The target was a DUF4258 domain-containing protein from Micromonosporaceae.

Target sequence: MPLVRIHLDTDRTTARRVLQLHREGRIHHESREAARDQALRQGRTPAGDPVFVGITNGRRDVQLLYDVEVYTDATR

Starting binder sequence: GLKIKVEQKGDKLDVKIDSPDVKAEFIRKEGDIYHYILYIKNKNGEDDVYFLDFDPKKKLAKVINNIGEELILPKDPKDPAVEHIEEIIKALQ

Structure prediction before any mutation:
């Protein structure tokens, strides 16, 4: 099942919070749902919950990275 | 080594680095802890993001990498990013 990497623009304060929760084995639900919504906006259908991958440099601040398994959609 | 200048302006403790590969930006002071975001170029020429928390009273630094792992310094001194981070911490102390 293919993976789509979702880049979410955010600020460094939010990114730090997401990293903190991740170290605690906890989910930052707002960002995970935002990743799901962005996959849907890109025309992909999530097959499971987005998985936090890490952060990277962004254009304005930083980005959260999520990997999302998606269904293969031959009719798209 | 890195050319590092540390400049205190009130509650800000700026770290200026003369390098195209390493950047440190002061975020804020929270209590006694100074918080920074670090951008360090990896072998692919892309920035890896780190967070650095520095306690000048205890002379302690906590570093978190881009996946939320706390770095144990100097656990892997051959890693270029660790060497850069250690130089920044030394300049702050």
């Amino acid at each position: 099942m293919p993976l789509v990497r979702i880049h979410l623009d955010t600020d460094r304060t939010t990114a730090r919070r997401v990293l903190q929760l991740h170290r605690e084995g906890r989910i930052h639900h707002e960002s995970r749902e935002a990743a799901r919504d962005q996959a849907l906006r890109q025309g992909r259908t999530p097959a499971g919950d987005p998985v936090f991958v890490g952060i990277t440099n962004g254009r304005r601040d930083v980005q959260l990275l999520y990997d999302v398994e998606v269904y293969t959609d031959a009719t798209r | 080594g890195l050319k590092i200048k540390v400049e205190q302006k009130g509650d800000k403790l700026d770290v200026k680095i003369d390098s195209p590969d390493v950047k440190a930006e002061f975020i804020r002071k929270e209590g006694d802890i100074y918080h920074y975001i670090l951008y360090i170029k990896n072998k692919n020429g892309e920035d890896d993001v780190y967070f650095l928390d520095f306690d000048p009273k205890k002379k302690l630094a906590k570093v978190i990498n881009n996946i939320g792992e706390e770095l144990i310094l100097p656990k892997d001194p051959k890693d270029p990013a660790v060497e850069h981070i250690e130089e920044i911490i030394k300049a702050l102390q």

All structures and effects on binding were computed, and none has been tested experimentally.

The first step, Asn65→Leu in a binder loop, reduced predicted binding. Asn65 had only grazed target Leu19, and with leucine there the binder could not be placed reliably on the target. So slight a contact did not explain the loss. The starting design remained the parent, the sequence on which the next change was made.

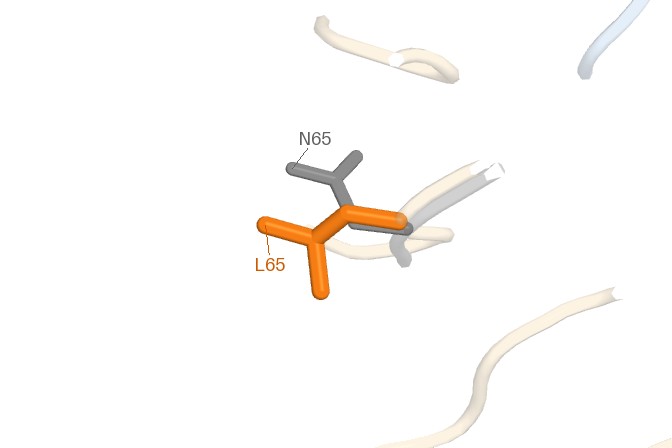
Binder Asn65→Leu overlaid on the parent's pose, with the old side chain gray and the new one orange; target residues, blue in close-ups, are too distant to be drawn here. In every panel, a dashed line is a polar contact in that particular model; some don't hold up in repeat predictions, and the text doesn't count them.

Phe51→Asp, in the binder's fifth strand, was disfavored by the calculation. The phenyl ring had rested against target Arg16, Leu19 and Ile55, whereas the aspartate variant had no dependable binding mode. Even with an arginine nearby, a short, charged side chain was probably a poor substitute for a ring covering nonpolar surface.

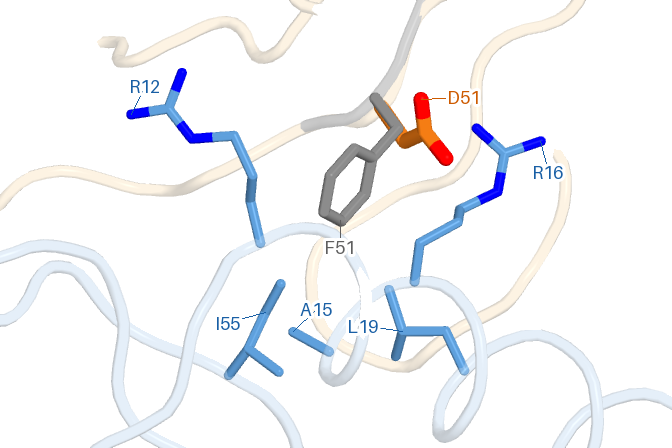
Binder Phe51→Asp overlaid on the parent's pose, with target Arg12, Ala15, Arg16, Leu19 and Ile55.

With Val49→Glu, on the same strand, the modelled interaction got weaker. Valine had lain against target Ile55, Thr56 and Asn57, and the variant's placement was uncertain. A carboxylate held against this target strand would presumably shed water without finding a compensating charge.

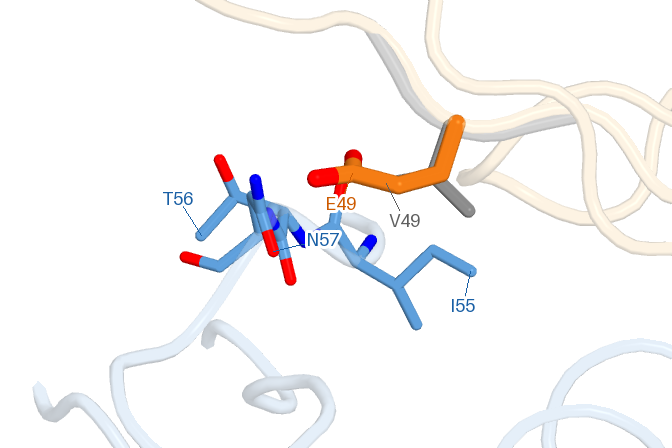
Binder Val49→Glu overlaid on the parent's pose, beside target Ile55, Thr56 and Asn57.

Tyr39→Phe, in the binder's fourth strand, greatly improved predicted binding. Tyrosine had contacted target Asn57; phenylalanine kept that contact and also met target Val62. The two side chains differ only by a hydroxyl, and removing it may have let the ring settle against the nonpolar valine. This variant became the parent.

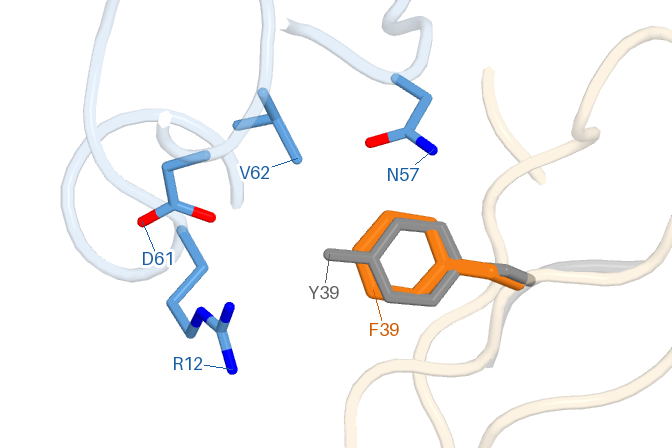
Binder Tyr39→Phe among target Arg12, Asn57, Asp61 and Val62.

The binder loop change Asn66→Ile was predicted to be very damaging. Asn66 had hydrogen-bonded to the backbone of target Ile55 through both its main chain and its side chain, and the variant gave no trustworthy complex. Isoleucine cannot supply the side-chain bond, and its branching may also have disturbed the backbone pairing.

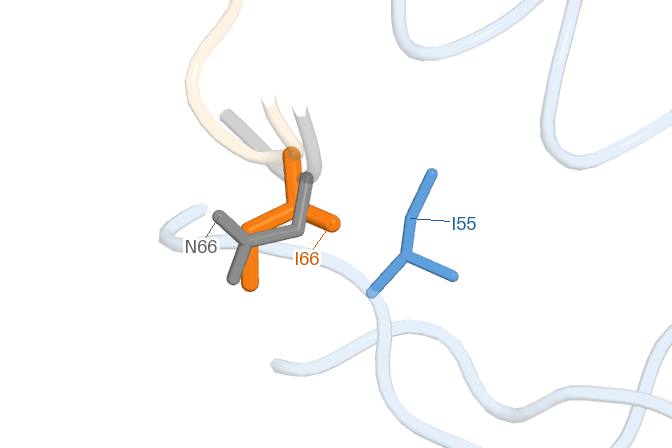
Binder Asn66→Ile next to target Ile55.

Glu25→Asn, in the binder's third strand, sharply reduced predicted binding. The glutamate had formed a salt bridge with target Arg12, which the shorter, neutral asparagine hardly reached. Polarity alone seemed insufficient here without the charge and length of glutamate.

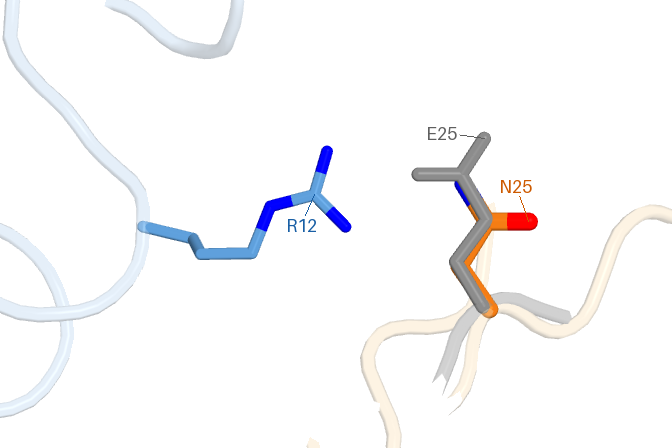
Binder Glu25→Asn next to target Arg12.

The calculation favored Ile64→Leu in the binder's sixth strand. In the parent, isoleucine had only brushed Arg16, Leu19 and Arg23 on the target helix, while leucine fitted closely against Leu19 and Arg23. Moving the branch point outward apparently improved the fit enough to outweigh a lost salt bridge between binder Glu70 and target Arg23. Leu64 was carried forward with Phe39.

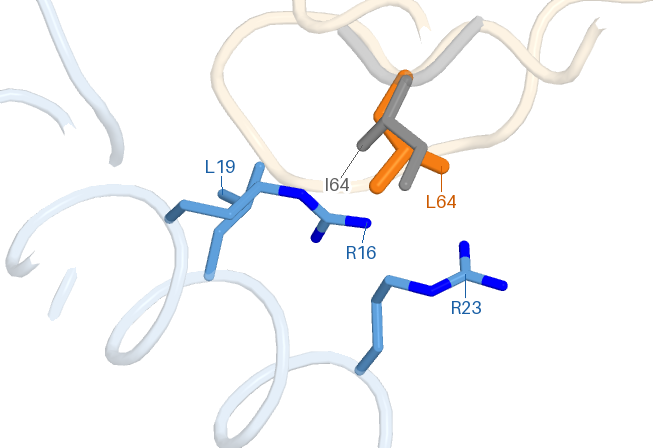
Binder Ile64→Leu with target Arg16, Leu19 and Arg23.

Gly68→Asn made the modelled interaction much weaker. The backbone of this binder loop glycine had hydrogen-bonded to target Arg23, and no convincing arrangement emerged with asparagine. The loop may have needed glycine's conformational freedom, or simply had no room for a side chain.

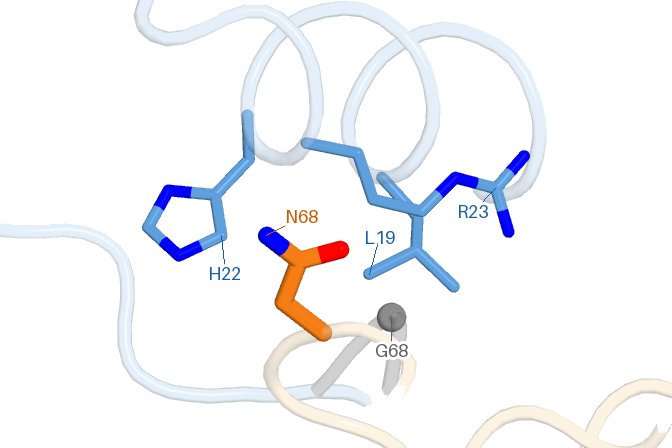
Binder Gly68→Asn with target Leu19, His22 and Arg23.

Val49→Glu, now made in the parent carrying Phe39 and Leu64, was strongly disfavored by the calculation. Valine's contacts with target Ile55, Thr56 and Asn57 again gave way to an ill-defined complex. The agreement between backgrounds suggested that the site itself was unsuited to glutamate.

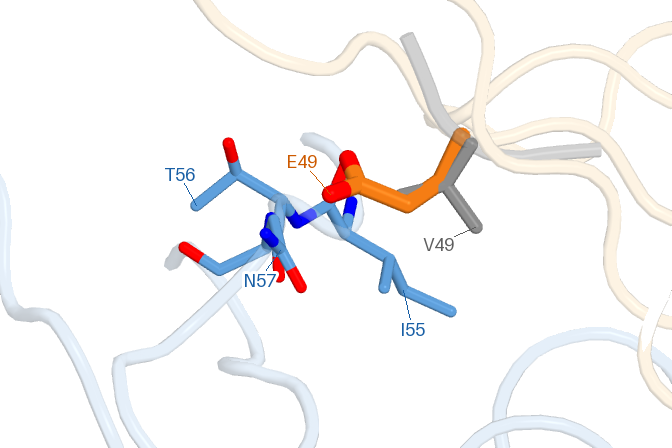
Binder Val49→Glu alongside target Ile55, Thr56 and Asn57.

Predicted binding fell steeply with Asn65→Phe. The binder's asparagine still made only glancing contact with target Leu19, yet replacing it left the binding mode unresolved. The contacts offered no explanation, although the results with both leucine and phenylalanine hinted that asparagine helped shape the loop.

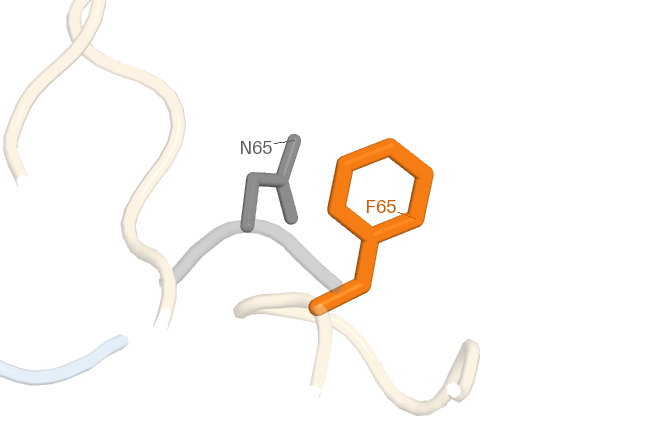
Binder Asn65→Phe, with no target residue near enough to be drawn.

The reversal Phe39→Tyr weakened the modelled interaction. Tyrosine stayed against target Asn57 and gained a hydrogen bond to target Arg12, but lost the contact with Val62. Elsewhere, binder His35 came to lie against target Arg16 and hydrogen-bond to it. These additions apparently did not make up for the nonpolar fit of phenylalanine, which was retained.

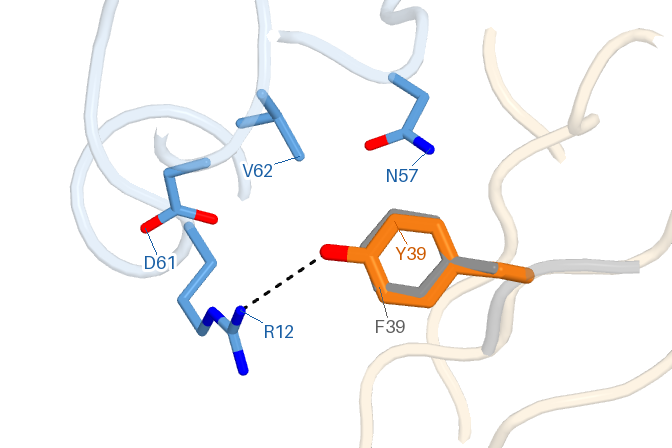
Binder Phe39→Tyr among target Arg12, Asn57, Asp61 and Val62.

Ile37→Asp, in the binder's fourth strand, was predicted to be severely damaging. Isoleucine had leaned on target Arg12, and the aspartate variant could not be positioned with any certainty. An acid beside an arginine can look attractive, but arginine also has a hydrocarbon stem, and this position probably served to give it nonpolar support.

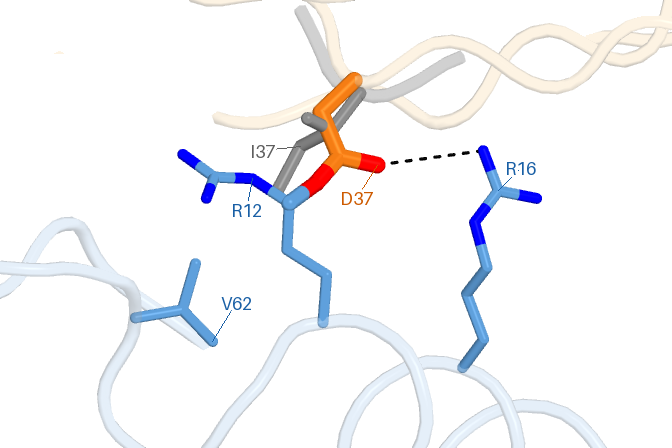
Binder Ile37→Asp with target Arg12, Arg16 and Val62.

The next step, Phe39→Asp, greatly reduced predicted binding. The ring that had spanned target Asn57 and Val62 was gone, and no reliable complex was obtained. Either the lost bulk or the new charge near a valine could have been responsible.

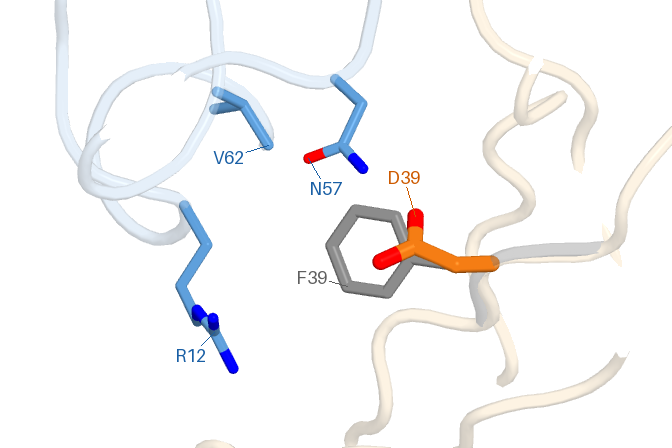
Binder Phe39→Asp overlaid on the parent's pose, with target Arg12, Asn57 and Val62.

Phe39→Ser was heavily disfavored by the calculation. It too removed the ring from target Asn57 and Val62 and left the binder's placement in doubt. Because serine is neutral, charge alone could not account for the pattern at this position. Taken with tyrosine and aspartate, it pointed to a preference for a large, wholly nonpolar side chain.

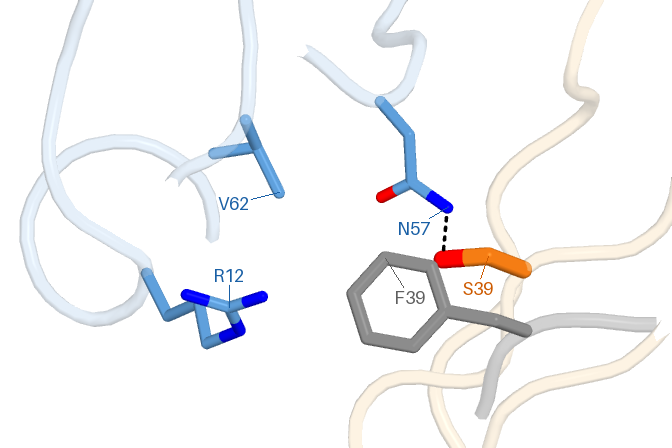
Binder Phe39→Ser with target Arg12, Asn57 and Val62.

Arg28→Glu, a charge reversal in the binder's third strand, was predicted to be advantageous. Arginine had merely skimmed target Thr13, whereas glutamate formed a salt bridge with target Arg16. Other binder residues changed their contacts with Arg16 too: Glu30 gained a salt bridge, His35 packed against it and hydrogen-bonded to it, and Asp53 lost its salt bridge. An acid likely suited this arginine-rich helix better than another positive charge. Glu28 joined the parent.

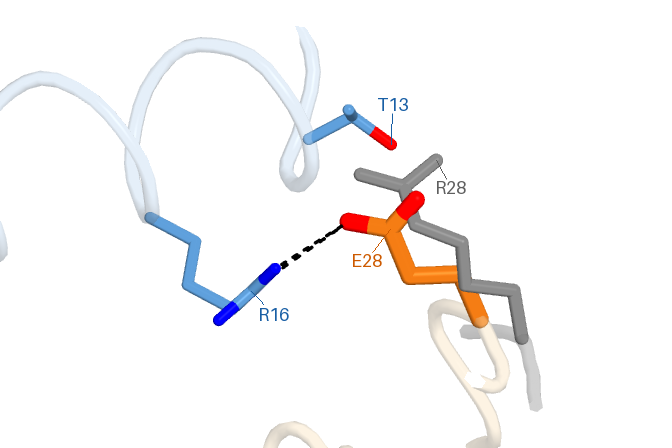
Binder Arg28→Glu with target Thr13 and Arg16.

With the neighboring change Ile27→Gln, the modelled interaction became far weaker. Glutamine preserved the contact with target Arg12 and added a hydrogen bond to target Thr13. However, binder Glu28 and Glu30 lost their salt bridges to target Arg16, which paired again with binder Asp53, and binder Ile67 lost contact with target Phe52. The local hydrogen bond seemed to come at the cost of the wider fit.

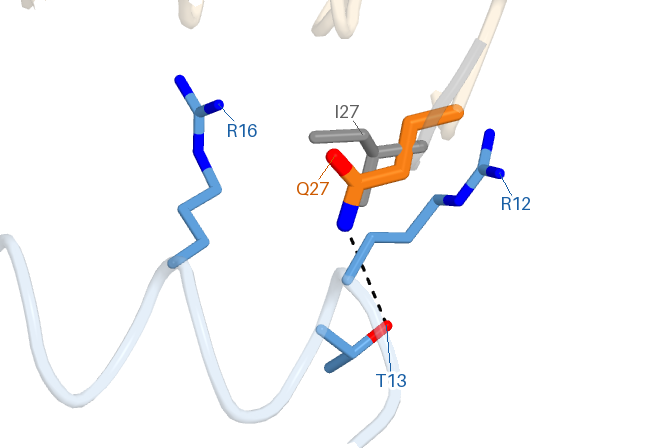
Binder Ile27→Gln with target Arg12, Thr13 and Arg16.

The best design of the series was Arg28→Glu/Tyr39→Phe/Ile64→Leu, with a confidently modelled interface and much better predicted binding than the start.

Final binder sequence: GLKIKVEQKGDKLDVKIDSPDVKAEFIEKEGDIYHYILFIKNKNGEDDVYFLDFDPKKKLAKVLNNIGEELILPKDPKDPAVEHIEEIIKALQ

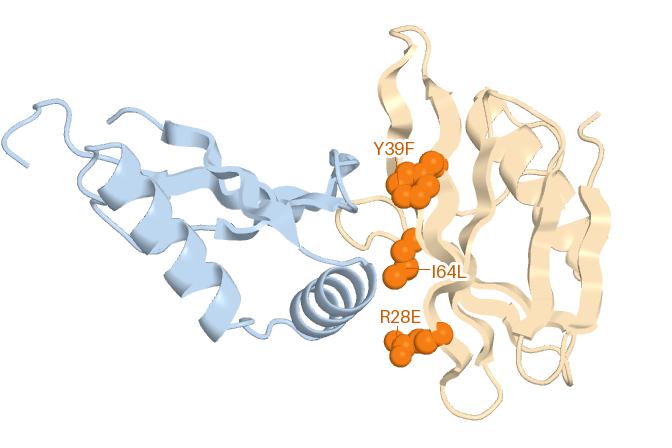
The whole final complex, with the target pale blue, the binder pale orange and the side chains that differ from the start shown as orange spheres.

Against the target's arginine-rich helix, the predictions favored a combination of acids and nonpolar side chains. Binder Glu25 paired with target Arg12, while binder Glu28 and Glu30, assisted by His35, engaged target Arg16. Binder Ile27 and Ile37 supported Arg12, Phe51 covered target Arg16, Leu19 and Ile55, and Leu64 met target Leu19 and Arg23. Along the target's strands, the preference was for phenylalanine at binder position 39 against Asn57 and Val62, valine at 49 against Thr56, and asparagine at 66 to hydrogen-bond with the backbone of Ile55. Binder Asp47 and Ile67 also made contacts there, but were never varied.

The predictions argued against acids at binder positions 37, 39, 49 and 51, despite the target's nearby positive charge, and against exchanging Glu25 for a shorter, neutral residue. They also disfavored adding a polar group at 27 or 39, even when it gained a hydrogen bond, and favored leaving Asn65, Asn66 and Gly68 of the binder loop intact.